The target is DNA-directed RNA polymerase subunit Rpo5 from an unclassified Pyrobaculum.

Target sequence: MCLGVSRVSLGVKEAVVIPREEAKELLRRLRLRPWQLPWIRSSDPLAQAVGAKPGDVLKIVRESPTAGEFVTYRLVVPG

Starting antibody Fv, with VH and VL each numbered sequentially: VH: QVQLQESGPGLVQPSQSLSITCTVSGFSLTSSFIHWVRQSPGKGLEWLGVISFSGDTDYNAAFISRLSISKDNSKSQVFFKMNSLQTNDTAIYFCVRPSPDGLDVRYWGQGTLVTVSA VL: DVLMTQTPLSLPVSLGDQASISCRSSQTLLRIDGHNYLEWYLQKPGQSPKLLIYKASNRLSGVPDRFSGSGSGTDFTLKISRVEAADLGVYYCFQSYSDPYTFGGGTKLEIK

The two are predicted to dock like this:
């Protein structure tokens, strides 16, 4: 069941704030900096549903008809 | 509506430091990133670094030893400082803001030419 | 760093011609979200670069439909179906996939 699902959240199976140290390690392994992640505003219903704050990294598990389950990450930005 | 404007010294002597101020309007520095890019005849367009909404910075490794970016949110100003300039640092310097939802470099200032010459 | 190689360096055309510009990256720009983190910019003389195409194929609002972007992974193309005087300038590809951000060397679209 998707948390706080809206029209823009269709296909979301799960969303969770990643602990800060886990997010740092994940981004390091991916050779990414936080500012290189797609954004989600802190006012976005999905971000609010999981209690995300600016600077947090949000893990979003999605389902695709062709690719099955896949994970995306977003940086929570103010706004 | 979104505007960025660079103000720099024009001429700098070798080994001296460069200071450029980017003044922004139409958005808040507390909710956006500001990138710095330069354009030179020798190396074309080069991304130099970024400052986040929270003030965290990240720099291109080629420049990290001599580059510092800071800001004053209340003045809507971002400050670019680069030390130990040489003639190959002659370039047009830009401050740049991404699209609200993008990782692009969409909104550019007009640029400021910095010439490094004895 | 991701090397972005553009060809040709100079592309002379007559107005009304089709133009095609290639950009090749030294590694894939396709993320697992299905998007290619590749943009195209136009810089007209005396101006700052302006965004035309984002995520390889999406035209920015206000960009004429004679501009089209295509490609995936490491090979990308910008096509202009009917070149107008306003299209002249230098075109840059740009990758936002990996630190540091990098640009192609540019392709100058100019009159024969």
């Amino acid at each position: 069941m998707c948390l706080g699902v809206s029209r823009v959240s269709l296909g979301v199976k799960e969303a969770v704030v990643i602990p800060r140290e886990e997010a740092k390690e994940l981004l390091r392994r991916l050779r990414l900096r936080p500012w290189q992640l797609p954004w989600i505003r802190s006012s976005d219903p999905l971000a609010q549903a999981v209690g995300a704050k600016p600077g947090d990294v949000l893990k979003i598990v999605r389902e695709s008809p062709t690719a099955g389950e896949f994970v995306t990450y977003r940086l929570v930005v103010p706004g | 509506q979104v505007q960025l404007q660079e103000s720099g010294p024009g001429l700098v002597q070798p080994s001296q430091s460069l200071s450029i101020t980017c003044t922004v309007s139409g958005f808040s520095l507390t909710s956006s990133f500001i990138h710095w890019v330069r354009q030179s005849p020798g190396k074309g367009l080069e991304w130099l670094g970024v400052i986040s909404f929270s003030g965290d910075t990240d720099y291109n490794a080629a420049f990290i030893s001599r580059l510092s970016i800071s800001k004053d949110n209340s003045k809507s100003q971002v400050f670019f400082k680069m030390n130990s300039l040489q003639t190959n640092d002659t370039a047009i310097y830009f401050c740049v803001r991404p699209s609200p939802d993008g990782l692009d470099v969409r909104y550019w200032g007009q640029g400021t030419l910095v010439t490094v010459s004895a | 760093d991701v090397l972005m190689t553009q060809t040709p360096l100079s592309l002379p055309v007559s107005l009304g011609d089709q133009a095609s510009i290639s950009c090749r990256s030294s590694q894939t720009l396709l993320r697992i979200d299905g998007h290619n983190y590749l943009e195209w910019y136009l810089q007209k003389p005396g101006q700052s670069p302006k965004l035309l195409i984002y995520k390889a194929s999406n035209r920015l609002s206000g960009v004429p439909d004679r501009f089209s972007g295509s490609g995936s992974g490491t090979d990308f193309t910008l096509k202009i179906s009917r070149v107008e005087a306003a299209d002249l300038g230098v075109y840059y590809c740009f990758q936002s996939y990996s630190d540091p951000y990098t640009f192609g060397g540019g392709t100058k679209l100019e009159i024969k």

Every structure and effect on binding described here comes from computation rather than experiment.

## Trial 1

Is complex formation predicted to be favoured or disfavoured by VL Arg31→Tyr?

Result: Disfavoured, so the starting design remains the incumbent, the best so far. In CDR-L1, Arg31 hydrogen-bonds to the backbone of target Gln36. Tyrosine may be unable to reproduce that bond, though the variant cannot be placed reliably on the target.

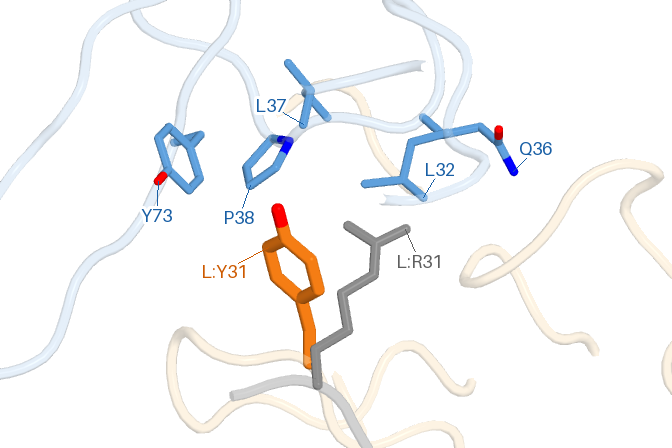
VL Arg31→Tyr near target Leu32 and Gln36, with the old side chain gray, the new one orange and target residues blue. Dashes in these pictures mark polar contacts in a single prediction; the description keeps to bonds found in a majority of the models.

## Trial 2

Would you say that VH Phe33→Tyr, Pro98→Ser and Ser99→Ile with VL Ser98→Leu are predicted to improve on the incumbent?

Result: No, a large step backward. VH Phe33 lies against target Trp35, Trp39 and Leu75, and VH Pro98 against Trp39, which VH Ser99 grazes. VL Ser98 makes a backbone hydrogen bond to target Gln36. The variant's binding mode is uncertain, and no single mutation can be blamed.

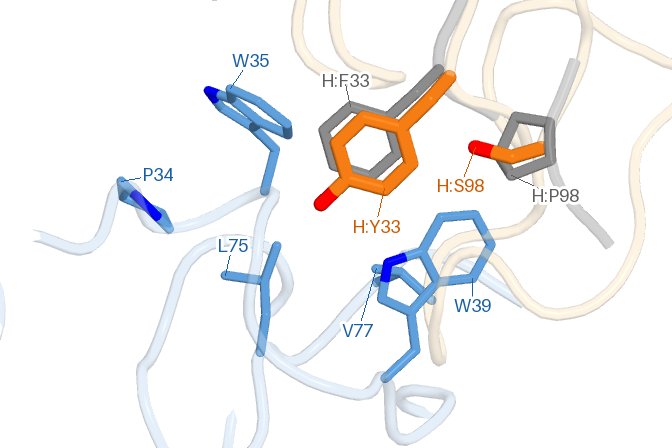
VH Phe33→Tyr and Pro98→Ser, laid onto the incumbent's pose near target Trp35 and Trp39.

## Trial 3

Were the binder to carry VH Phe33→His and VL Asp99→Ser, how would it fare?

Result: Likely better, and it becomes the incumbent. In CDR-H1, His33 gives up target Leu75 but keeps both tryptophans and adds a hydrogen bond to Trp39, plausibly because its ring is both flat and polar. VH Phe53 picks up Leu75.

In CDR-L3, Ser99 trades a salt bridge with target Arg33 for contact with Trp35. VH Leu103 loses target Gln36 and Leu37, and VL Ser98 loses its hydrogen bond. Neither mutation can be credited alone.

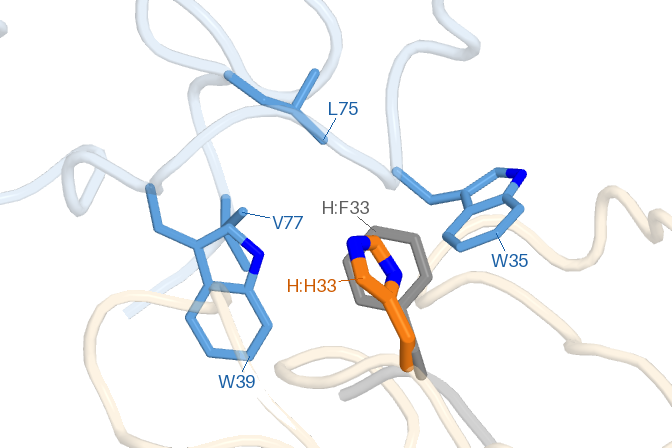
VH Phe33→His beside target Trp35, Trp39 and Leu75.

## Trial 4

Do VH His35→Trp, Asp58→Trp and Pro98→Ile with VL Ser99→Lys favour or disfavour the modelled complex?

Result: They strongly disfavour it. VH His35, VH Asp58 and VL Ser99 surround target Trp35, with Asp58 hydrogen-bonding to it and pairing with target Arg33. VH Pro98 meets target Trp39. No dependable arrangement emerges, but crowding and loss of the acidic group are plausible causes.

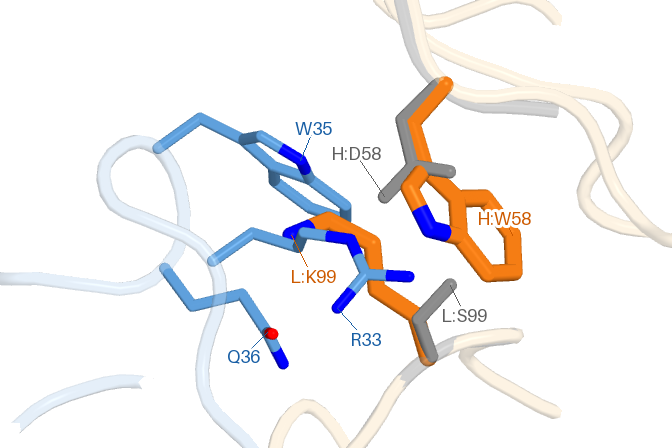
VL Ser99→Lys and VH Asp58→Trp, laid onto the incumbent's pose near target Arg33 and Trp35.

## Trial 5

Is a variant with VH His33→Leu and Pro100→Ile plus VL Arg31→Lys and Tyr101→Phe predicted to be an improvement?

Result: No, a major setback. Leucine cannot supply His33's hydrogen bond to target Trp39, which Pro100 only brushes. VL Arg31 engages target Leu32 and Gln36, and VL Tyr101 rests on Trp35 and Gln36. The new contacts cannot be modelled with confidence, leaving the cause open.

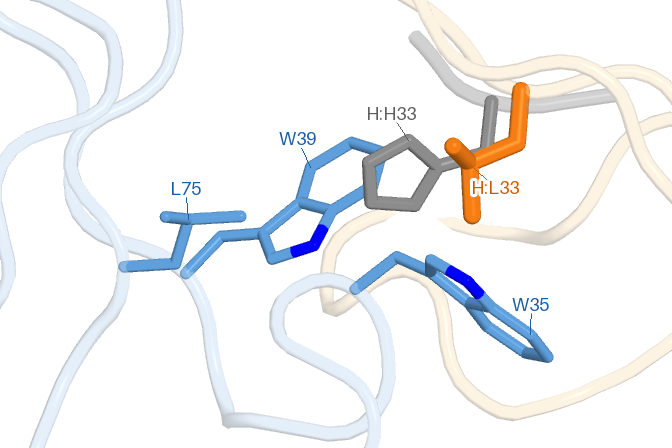
VH His33→Leu near target Trp35 and Trp39.

## Trial 6

How would the binder fare with VL Ile32→Tyr?

Result: Likely far better, making this the new incumbent. Ile32 in CDR-L1 has no lasting contact with the target, whereas tyrosine settles against target Leu30 and Tyr73. This lone mutation earns the credit, probably because its longer, aromatic side chain covers a hydrophobic patch that isoleucine misses.

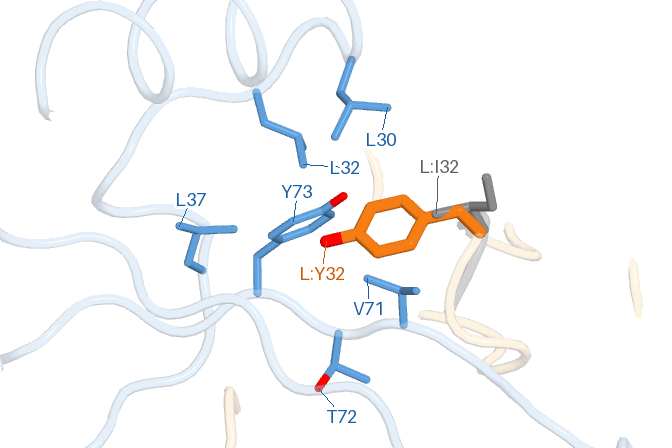
VL Ile32→Tyr beside target Leu30 and Tyr73.

## Trial 7

Is complex formation predicted to be favoured or disfavoured by VH His33→Leu and Pro100→Val?

Result: Strongly disfavoured. Leu33 still touches both target tryptophans but lacks the hydrogen bond to Trp39. Pro100, which in this incumbent lies against Trp39 and bonds with it backbone to backbone, gives way to a valine that hardly reaches it. VH Phe53 also loses target Pro54, and VL Ser99 loses Trp35. Hydrophobic contact alone seems insufficient around Trp39.

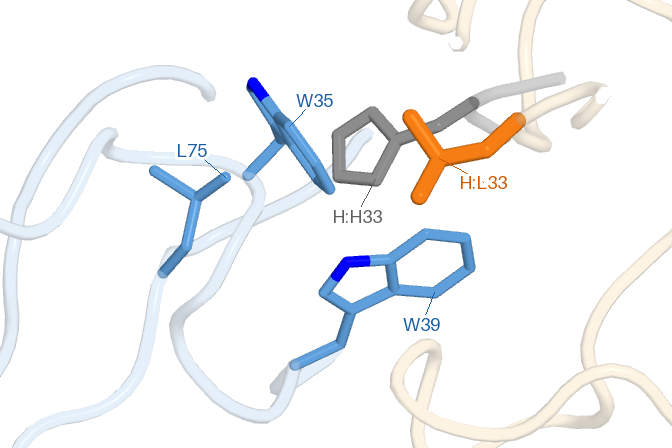
VH His33→Leu beside target Trp35 and Trp39.

## Trial 8

Would you expect VH His35→Ile with VL Tyr101→Trp to improve on the incumbent?

Result: No, a large predicted decline. VH Ile35 loses histidine's contact with target Trp35. VL Trp101 keeps that residue but loses target Gln36, and VL Ser99 slips off Trp35. The pocket around this tryptophan appears sensitive to shape.

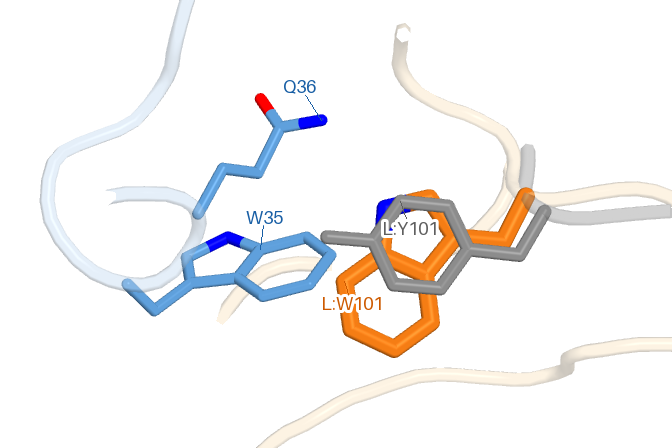
VL Tyr101→Trp beside target Trp35 and Gln36.

## Trial 9

Were the binder to carry VH His33→Val and Pro100→Glu with VL Arg31→Phe and Asp33→Ile, how would it compare?

Result: Likely far worse. Both VH mutations replace residues that hydrogen-bond with target Trp39. The original VL residues only skim the target, Arg31 at Leu32 and Gln36, and Asp33 at Thr72. Disruption at Trp39 is a reasonable guess, but no trustworthy structure supports it.

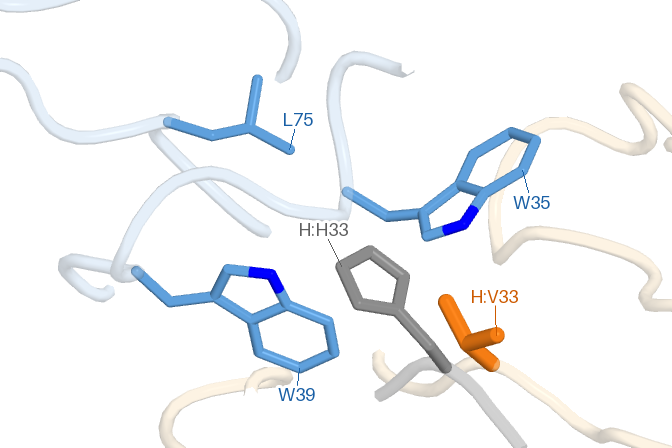
VH His33→Val near target Trp35 and Trp39.

## Trial 10

Does VH Thr57→Pro favour or disfavour the modelled complex?

Result: Neither; formation is about the same, and the incumbent stays. Neither residue at this CDR-H2 position keeps in contact with the target, which may explain the tolerance.

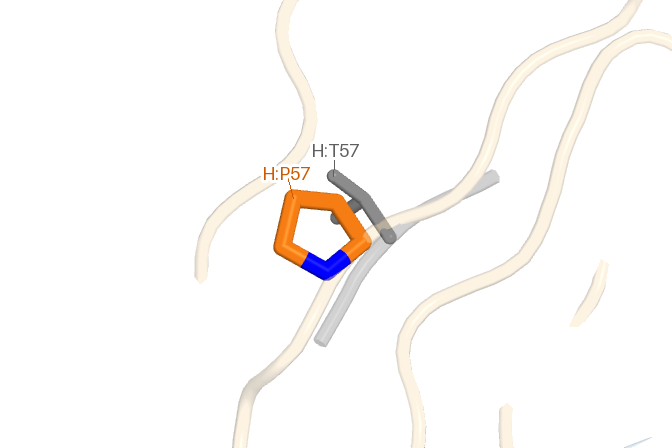
VH Thr57→Pro, with no target residue close enough to draw.

## Trial 11

Are VH Asp101→Arg and Gly102→Pro with VL Ser98→Gly and Ser99→Gln predicted to be an improvement?

Result: No, a step backward. Both CDR-H3 positions lose their faint contact with target Pro38, while VL Gly98 still grazes Gln36 and VL Gln99 still meets Trp35. These small differences explain little, though proline replacing a flexible glycine might strain the loop.

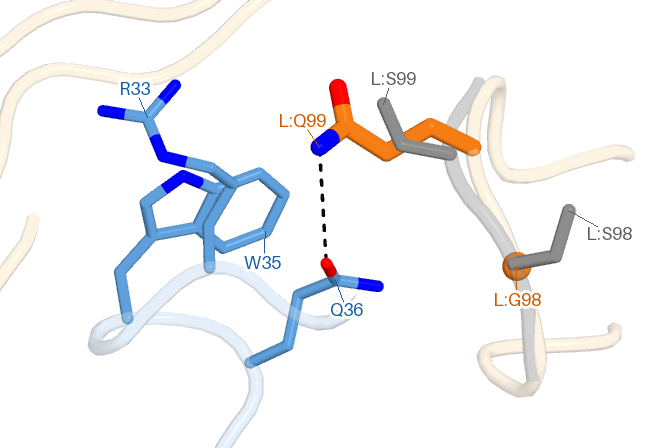
VL Ser99→Gln and Ser98→Gly near target Trp35 and Gln36.

## Trial 12

How would the binder fare with VH Ser32→Gln, Pro98→Asp and Asp101→Thr plus VL Tyr97→Trp?

Result: Likely far worse. The binder shifts on the target. VH Gln32, Asp98 and His33 lose hold of target Trp39, and VH Ser31 loses its backbone hydrogen bond to Arg41.

There are gains: VH Thr101 meets Trp39, His33 bonds to the Trp35 backbone, and VL Tyr32 reaches target Leu32. VL Trp97 contacts target Arg31 and makes a backbone hydrogen bond to Gln36. These apparently cannot replace the original grip on Trp39.

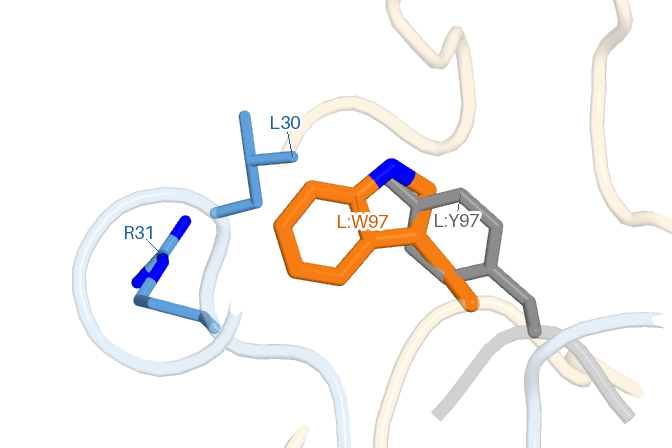
VL Tyr97→Trp near target Leu30 and Arg31.

## Trial 13

Is complex formation predicted to be favoured or disfavoured by VL Arg31→His?

Result: Strongly disfavoured. Arginine only brushes target Leu32 and Gln36, whereas histidine rests on Leu32, and VL Tyr32 gains a hydrogen bond to the target Tyr73 backbone. The contacts do not explain the decline.

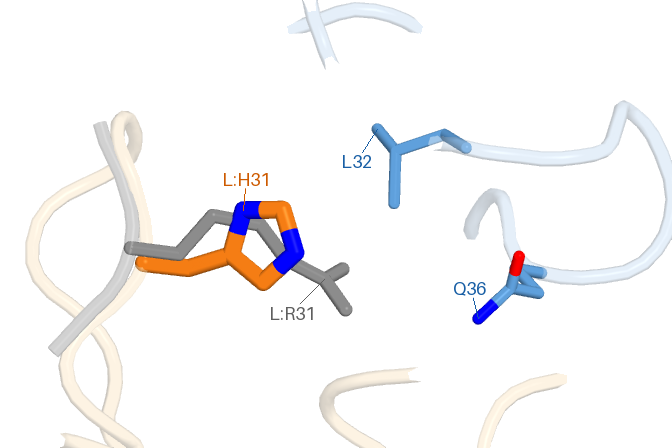
VL Arg31→His beside target Leu32 and Gln36.

## Trial 14

Would you expect VH Val50→Phe and Gly102→Asp with VL Arg31→Met and Ser99→Thr to improve on the incumbent?

Result: No, a large predicted loss. VH Val50 and VL Ser99 flank target Trp35, while VH Gly102 and VL Arg31 make only glancing contacts. Larger residues may crowd the tryptophan, but the variant's placement is too uncertain to tell.

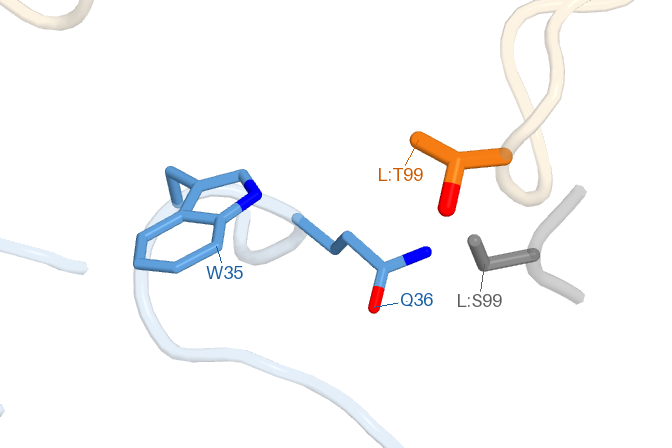
VL Ser99→Thr near target Trp35 and Gln36.

## Trial 15

Were the binder to carry VH Thr30→Ser, Thr57→Pro, Asp104→Ser and Val105→Leu, how would it fare?

Result: Likely better, and it becomes the incumbent. Ser30 grazes target Pro78 as threonine does, Ser104 loses a marginal contact with Trp35, and positions 57 and 105 stay clear of the target. These contacts do not account for the gain. Thr57→Pro makes little difference alone, and the others are not tested separately.

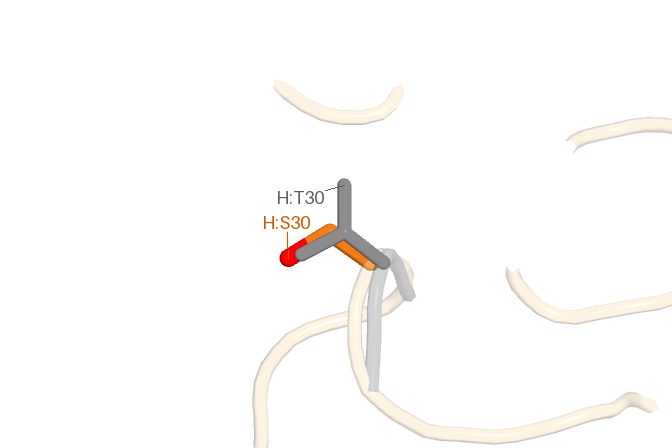
VH Thr30→Ser, with no target residue close enough to draw.

## What the target wants

The best design combines trials 3, 6 and 15 and is predicted to bind far better than the start, with a confidently modelled interface.

Final sequence: VH: QVQLQESGPGLVQPSQSLSITCTVSGFSLSSSHIHWVRQSPGKGLEWLGVISFSGDPDYNAAFISRLSISKDNSKSQVFFKMNSLQTNDTAIYFCVRPSPDGLSLRYWGQGTLVTVSA VL: DVLMTQTPLSLPVSLGDQASISCRSSQTLLRYDGHNYLEWYLQKPGQSPKLLIYKASNRLSGVPDRFSGSGSGTDFTLKISRVEAADLGVYYCFQSYSSPYTFGGGTKLEIK

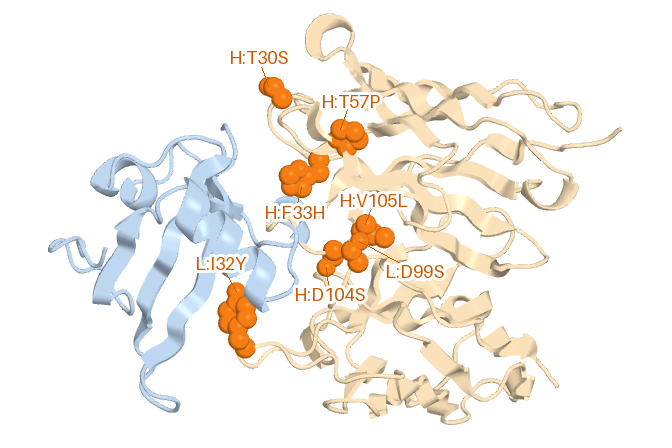
The final complex, with the target pale blue, the binder pale orange and side chains that differ from the start as orange spheres.

The predictions favour a close fit around the target's two tryptophans. Trp35 is enclosed by VH His33, His35, Trp47, Val50 and Asp58 and VL Ser99 and Tyr101, with the acidic Asp58 also pairing with target Arg33. Trp39 seems to want a polar ring at VH 33, compact packing from VH Pro98 and a backbone hydrogen bond from CDR-H3, finally supplied by Asp101.

Aromatic residues suit the flanking patches: VH Phe53 on target Pro54, Leu75, Val77 and Pro78, and VL Tyr32, the clearest single gain, on target Leu30 and Tyr73.

The predictions argue against replacing VL Arg31 with tyrosine or histidine. Less certainly, since the mutations come in groups, they discourage aliphatic residues at VH 33, replacing VH Pro98 or Pro100, and added bulk around target Trp35.